# Side-chain swaps in a minibinder against an ImmA/IrrE family metallo-endopeptidase

Target, an ImmA/IrrE family metallo-endopeptidase: MNVKTLVETYKTANPFTLADNLGIEYHYVDFPDKLKGRIVVDDEEPIILLNESIKETPMKYFVMGHELKHALDHSDLLGYYSLCYGGKGKLEREANDFAEELMYYFQKEIA

Starting binder: RRRSREFLSTGQFLRIFESMVREARAVPPEGRDDKIEIIQSLIHFAFHFLRERPDDGSRRLVSEMIRRALDLLSQ

Computed backbone of the complex, before any changes:
């Protein structure tokens, strides 16, 4: 699902509000500082894990948008990530592109 | 579908931990740096669980999880 469709459907580009509307669970956890967030799958449901270190920074919005793309479009490939190490770069680029576009709409929303 | 909540359940924590162990084991030899990053994340995650649940049962569980994470360095 693309950014424009999400924003039009749910009337917001706030990635935390989008996750709530989509029923996607997320938590803040302690990770090494290099790992800002990651997606996991529990019982076939995506869960977004965000590093506590970004909770009080504006970076959390970009990171949440990045992980939201994984939850929406890459969660059925998580076993593939674990088994096929070399395929990760393309999916990370897609998640970054999604997050950048989402933040463009979000900046206009909060302006 | 469940709303976001403040804490992972013990069951979710254990299943996620096992999933990350499997991920670390799947890293090929040339990806040693990535494997080390997963192991560090497993250790942080285990201590995070204990911080939320500082009882003797959880301490024993986390001790075993830390041992398992460290064992991945020799695999």
């Amino acid at each position: 699902m693309n950014v424009k469709t999400l924003v039009e459907t749910y009337k917001t580009a706030n990635p935390f509000t989008l996750a709530d509307n989509l029923g996607i669970e997320y938590h803040y956890v302690d990770f090494p500082d290099k790992l800002k967030g990651r997606i996991v799958v529990d019982d076939e449901e995506p869960i977004i894990l965000l590093n506590e270190s970004i909770k009080e920074t504006p970076m959390k919005y970009f990171v949440m948008g990045h992980e939201l793309k994984h939850a929406l479009d890459h969660s059925d490939l998580l076993g593939y990530y674990s088994l096929c190490y070399g395929g990760k770069g393309k999916l990370e680029r897609e998640a970054n592109d999604f997050a950048e576009e989402l933040m463009y709409y979000f900046q206009k929303e909060i302006a | 579908r469940r709303r976001s909540r403040e804490f992972l359940s013990t069951g979710q924590f254990l299943r996620i931990f096992e999933s990350m162990v499997r991920e670390a084991r799947a890293v090929p030899p040339e990806g040693r740096d990535d494997k080390i990053e997963i192991i560090q994340s497993l250790i942080h995650f285990a201590f995070h669980f204990l911080r939320e649940r500082p009882d003797d049962g959880s301490r024993r569980l986390v001790s075993e999880m830390i041992r398992r994470a460290l064992d991945l360095l020799s695999q």

All structures here were modeled rather than measured, so every effect on binding is a prediction.

## Design 1: R5W+I16T

The starting binder was the current lead, the best design so far, when it received R5W+I16T. Its loop residue Arg5 had grazed target Tyr26 and His27, and Ile16, in helix 1, had rested against target Val40.

According to the prediction, the variant bound far worse than the current lead. No reliable complex emerged. Smaller, polar threonine may have covered Val40 poorly, but the bulky tryptophan could also have been responsible.

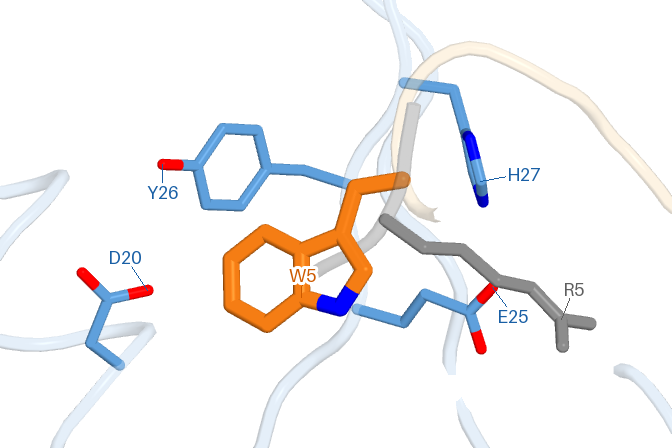
R5W beside target Glu25, Tyr26 and His27, with the old side chain gray, the new one orange and target residues blue. The close-ups each come from a single predicted structure, whose polar contacts are dashed; the description keeps to bonds found in a majority of the models.

## Design 2: D34R+F45A

Both swaps lay in helix 2, where Asp34 had no lasting target contact and Phe45 lay against target Val29 and Phe31.

Following D34R+F45A, predicted binding was sharply reduced, and the binder could not be placed with confidence. Removing a ring from a hydrophobic patch was a plausible cause, although the charge reversal could not be excluded.

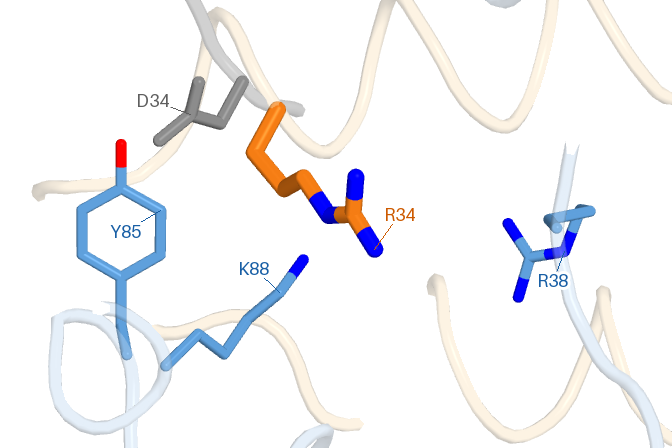
D34R with target Arg38, Tyr85 and Lys88.

## Design 3: R5G

R5G removed the loop side chain that had brushed target Tyr26 and His27.

It seemed from the model that the variant bound less strongly than the current lead. Gly5 formed a backbone-to-backbone hydrogen bond with target Tyr26, and binder Gln12 gained a hydrogen bond to target Asp42. These gains did not explain the loss; glycine may have made the loop costlier to order.

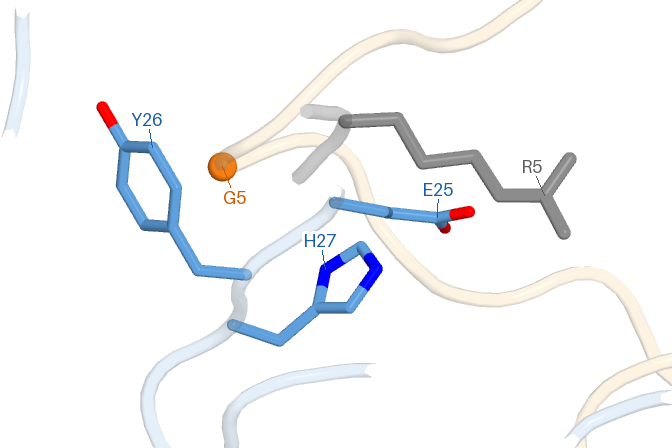
R5G with target Glu25, Tyr26 and His27.

## Design 4: H44V

His44, in helix 2, had hydrogen-bonded to target Asp30 and nestled against the loop formed by Asp30, Phe31 and Pro32.

Judged by the prediction, H44V was a large loss for binding. No dependable pose was found. Valine has neither the flat ring nor the polar nitrogens of histidine, so it probably supplied neither the fit nor the hydrogen bond.

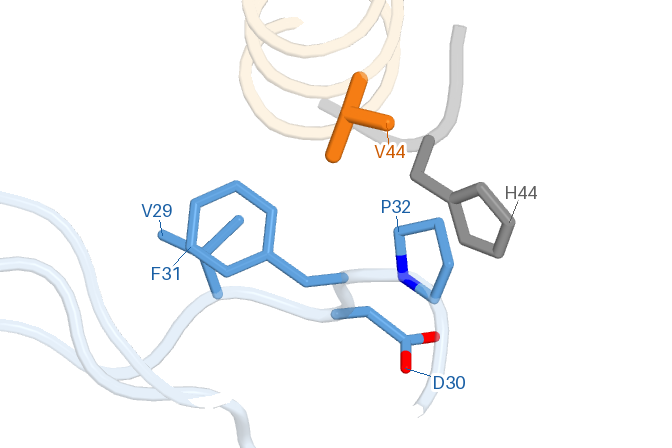
H44V with target Val29, Asp30, Phe31 and Pro32.

## Design 5: R15K+E37K

Arg15, in helix 1, had leaned on target Asp42 and formed a salt bridge with it. Glu37, in helix 2, had no consistent partner.

Given R15K+E37K, the binder was expected to bind much worse, and its placement became uncertain. Lysine kept the charge at position 15 but lacked arginine's broad hydrogen-bonding group, while position 37 reversed its charge. The two effects could not be separated.

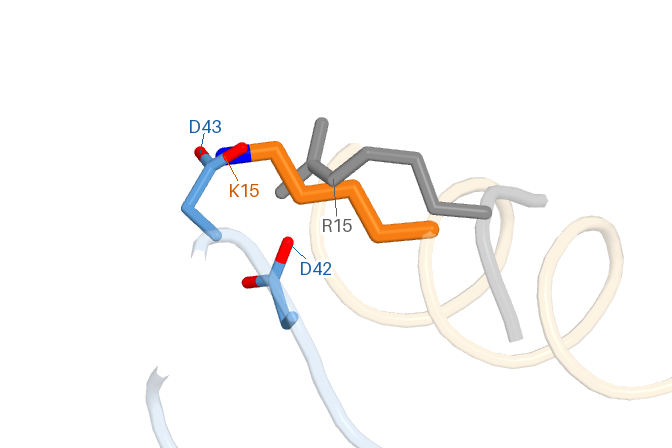
R15K with target Asp42 and Asp43.

## Design 6: S41Q

Ser41, a short residue in helix 2, had touched target Phe31.

Assessed computationally, the S41Q binder outperformed the current lead and replaced it. Gln41 kept the Phe31 contact, reached target Leu35 and hydrogen-bonded to target Arg38. Glutamine probably suited this mixed surface because its methylene groups could meet nonpolar residues while its amide engaged the arginine.

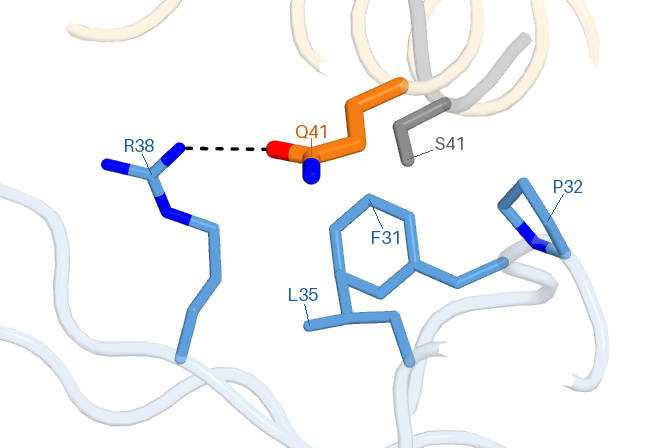
S41Q with target Phe31, Pro32, Leu35 and Arg38.

## Design 7: D34V

In the current lead, now carrying S41Q, Asp34 of helix 2 had skimmed target Lys88.

According to the prediction, the D34V variant bound about as well as the current lead, which was retained. Val34 lightly touched target Leu83 and the binder shifted. Its His48 gained contact with target Asp30, its Arg15 lost a salt bridge to target Asp43, and its Glu52 moved away from the target's like-charged Glu52. These changes may have offset one another.

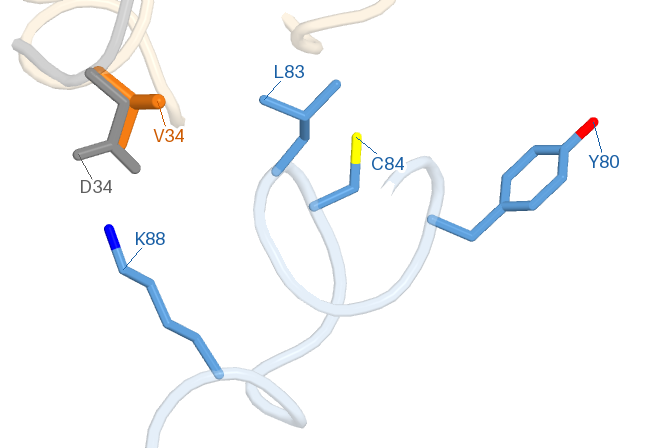
D34V with target Tyr80, Leu83, Cys84 and Lys88.

## Design 8: S19T

S19T added a methyl group to Ser19, a helix 1 residue in faint contact with target Val41.

Following the swap, modeled binding was reduced. Thr19 made the same faint contact, so the interface offered no clear explanation. Threonine's branched side chain may have sat less comfortably in the helix.

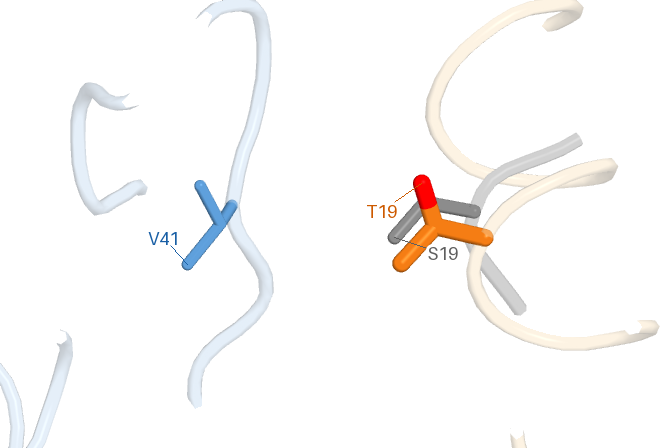
S19T with target Val41.

## Design 9: R15Y+S19Y

These swaps put two aromatic rings on helix 1. Arg15 had formed salt bridges with target Asp42 and Asp43, and Ser19 had grazed target Val41.

The variant seemed, in the model, to bind far less strongly than the current lead. Tyr15 lay against Asp42 and hydrogen-bonded to the Val41 backbone, while Tyr19 covered target Val40 and Val41. The pose shifted: binder Ile16 and His48 gained contacts with target Leu49 and Asp30, respectively, but binder Met20 left Val40 and His48 lost a hydrogen bond to the target's Tyr28 backbone. The added packing apparently could not repay the lost charge pairing and displacement.

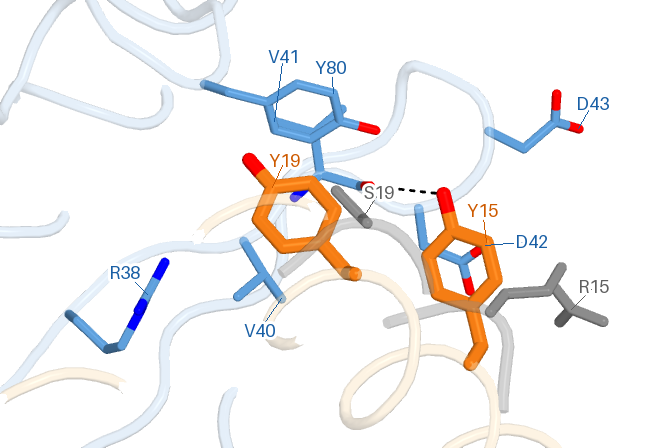
R15Y+S19Y with target Val40, Val41, Asp42 and Asp43.

## Design 10: F7R+L8F

In the binder's N-terminal loop, Phe7 had brushed target His27 and Leu8 had rested on it.

On the computed evidence, F7R+L8F made little difference to binding and was not kept. Arg7 found no stable partner, while Phe8 spanned target His27 and Val29. Binder His48 lost a hydrogen bond to the target's Asp30 backbone and binder Arg51 lost its salt bridge to target Glu52, but the two Glu52 residues also separated. Gains and losses perhaps balanced.

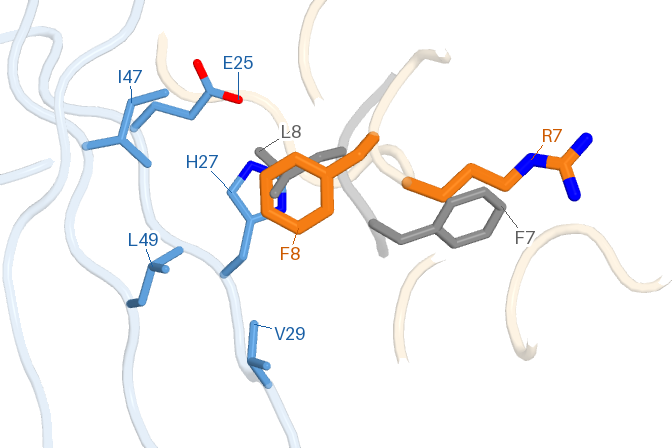
F7R+L8F with target Glu25, His27, Val29, Ile47 and Leu49.

## Design 11: F45Y

F45Y added a hydroxyl to Phe45, the helix 2 ring that had sat against target Val29.

With this swap, the binder was expected to bind worse than the current lead. Tyr45 contacted target Phe31 instead, and binder His48 gained contact with target Asp30 but lost its hydrogen bond to the Tyr28 backbone. The hydroxyl may have fitted this nonpolar patch poorly and displaced the ring.

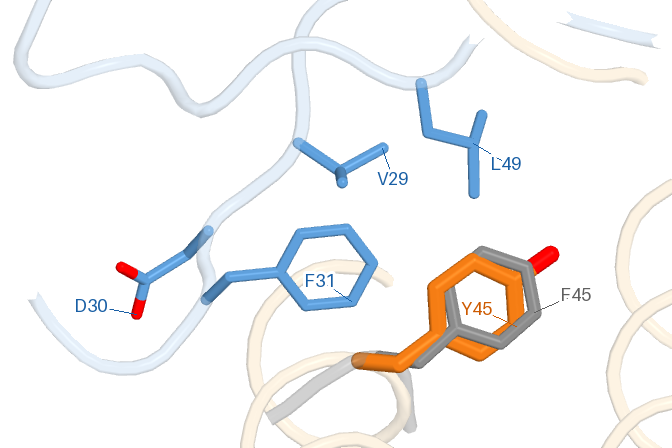
F45Y with target Val29, Asp30, Phe31 and Leu49.

## Design 12: R51A

Arg51, in helix 2, had formed a salt bridge with target Glu52.

When R51A was modeled, the binder underperformed the current lead. Ala51 made no lasting contact, and binder His48 lost its hydrogen bond to the target's Asp30 backbone. The two Glu52 residues separated, but that relief apparently did not compensate. Arginine probably helped secure this end of the helix.

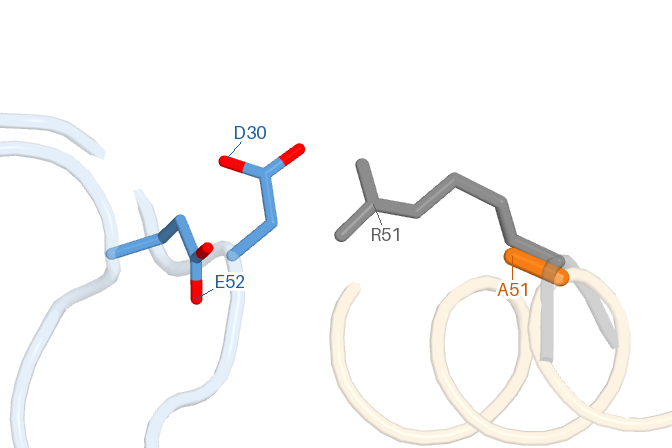
R51A with target Asp30 and Glu52.

## Design 13: M20Q

Met20, in helix 1, had lain against target Val40.

According to the prediction, the M20Q variant bound much worse than the current lead. Gln20 only grazed target Arg38, binder His48 lost its hydrogen bond to the target's Tyr28 backbone, and the two Glu52 residues parted. Because glutamine and methionine are similar in length, the loss pointed to polarity: an amide is a poor partner for valine.

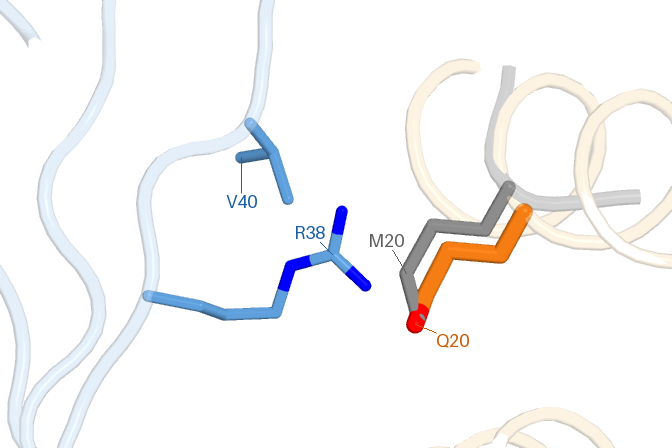
M20Q with target Arg38 and Val40.

## Design 14: E37D+G57A

In the current lead, Glu37 of helix 2 had formed a salt bridge with target Lys34. Gly57, in helix 3, had no regular target contact.

Following E37D+G57A, predicted binding was enhanced, and this design became the current lead. Asp37 kept the salt bridge and Ala57 stayed clear of the target, so the contacts did not explain the gain. The shorter acid may have paired with less loss of flexibility, or alanine may have steadied helix 3; neither swap was tried alone.

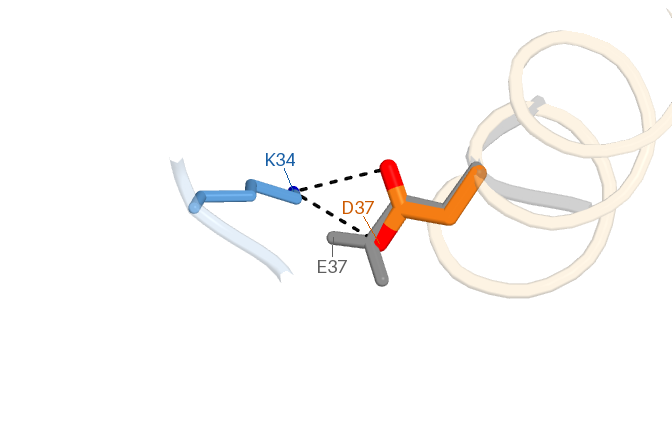
E37D with target Lys34.

## Design 15: R3Q+A26P

The current lead now carried S41Q+E37D+G57A. Its loop residue Arg3 had lightly touched target Tyr26, while Ala26 of its helix 1 had no target partner.

From the model, it seemed that R3Q+A26P weakened binding. Neither new residue engaged the target steadily. Proline may have distorted the helix, although losing the arginine could also have mattered.

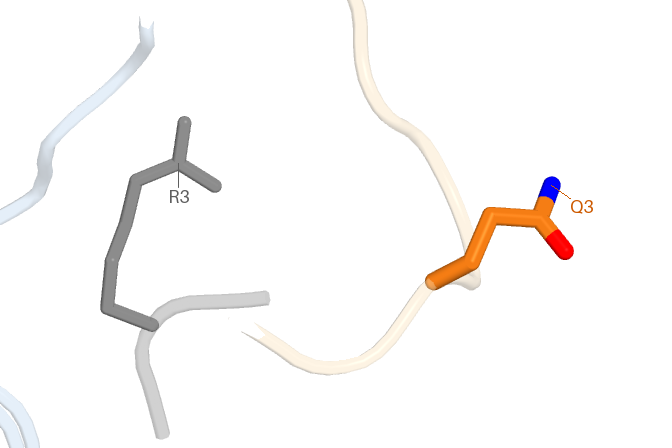
R3Q, with the old binder laid onto the new pose and no target residue near enough to draw.

## Design 16: G31R

Gly31 sat in the loop between helices 1 and 2, without a persistent target contact.

As modeled, G31R left binding essentially unchanged and was not carried forward. Arg31 also found no partner, which suggested that the loop had room for a large side chain but gained nothing from this one.

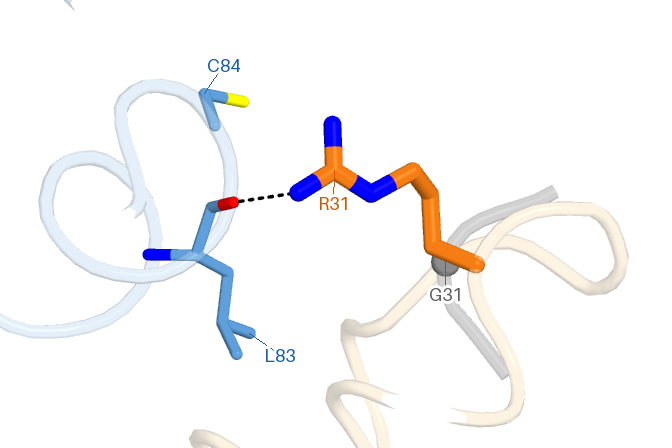
G31R with target Leu83 and Cys84.

## Design 17: R15L+F45Y

Arg15 of helix 1 had paired with target Asp42 and Asp43, while Phe45 of helix 2 had skimmed target Val29, Phe31 and Leu49.

Given R15L+F45Y, the binder was expected to bind far worse than the current lead. No credible pose was obtained. F45Y alone had been unfavorable in an earlier background, and leucine, which cannot form salt bridges, probably deepened the loss.

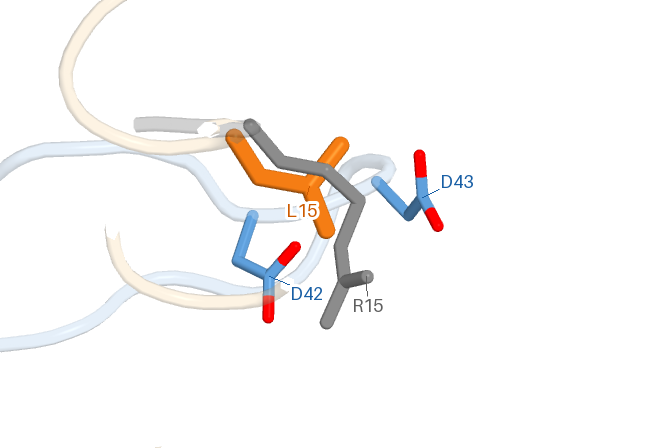
R15L with target Asp42 and Asp43, the variant laid onto the earlier design's pose.

## Design 18: S19A

S19A removed the hydroxyl from Ser19, the helix 1 residue that had grazed target Val41.

Assessed in the model, the binder underperformed the current lead. Ala19 brushed target Val40 and Val41, and the pose shifted. Binder Ile16 reached target Ile47 and binder Arg51 paired with target Asp30, but binder Arg15 lost its bridge to target Asp43. Since both smaller and larger replacements fared worse, serine's size and polarity may together have helped seat helix 1.

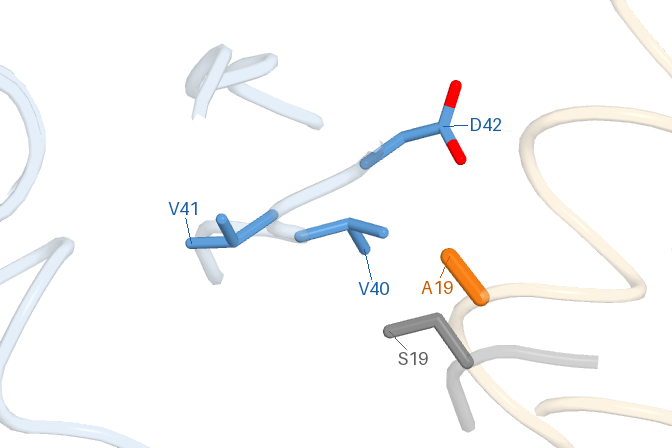
S19A with target Val40, Val41 and Asp42.

## The resulting binder

Design 14 was the best overall. It carried S41Q+E37D+G57A, had a confidently modeled interface and was predicted to bind far better than the starting binder.

Final sequence: RRRSREFLSTGQFLRIFESMVREARAVPPEGRDDKIDIIQQLIHFAFHFLRERPDDASRRLVSEMIRRALDLLSQ

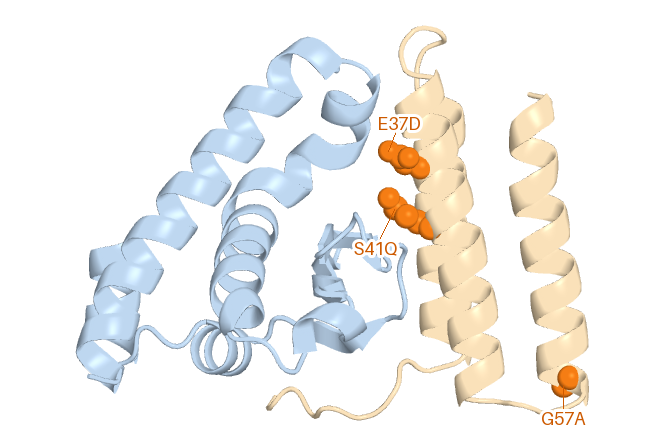
The final complex, with the target pale blue, the binder pale orange and side chains that differ from the start shown as orange spheres.

## What the target favored

Along binder helix 1, the predictions favored hydrophobic cover for target Val40, supplied by Met20 and Ile16, and a small serine at position 19. Arg15 matched target Asp42 and Asp43; every design replacing it fared far worse, though each carried a second swap. Binder Gln12 and Glu23 paired with target Glu25 and Arg38 but were never varied.

Along binder helix 2, the predictions favored His44 against the target's Asp30–Pro32 loop, phenylalanine at position 45, and glutamine at position 41, long enough to reach target Leu35 and Arg38. Opposite charges flanked this region, with binder Asp37 facing target Lys34 and binder Arg51 facing target Glu52.

The models argued against a polar residue at binder position 20, valine at 44, a ring hydroxyl at 45, glycine at 5 and removal of the charge at 51. They also suggested that new contacts were worth little when they disturbed those already holding the two helices in place.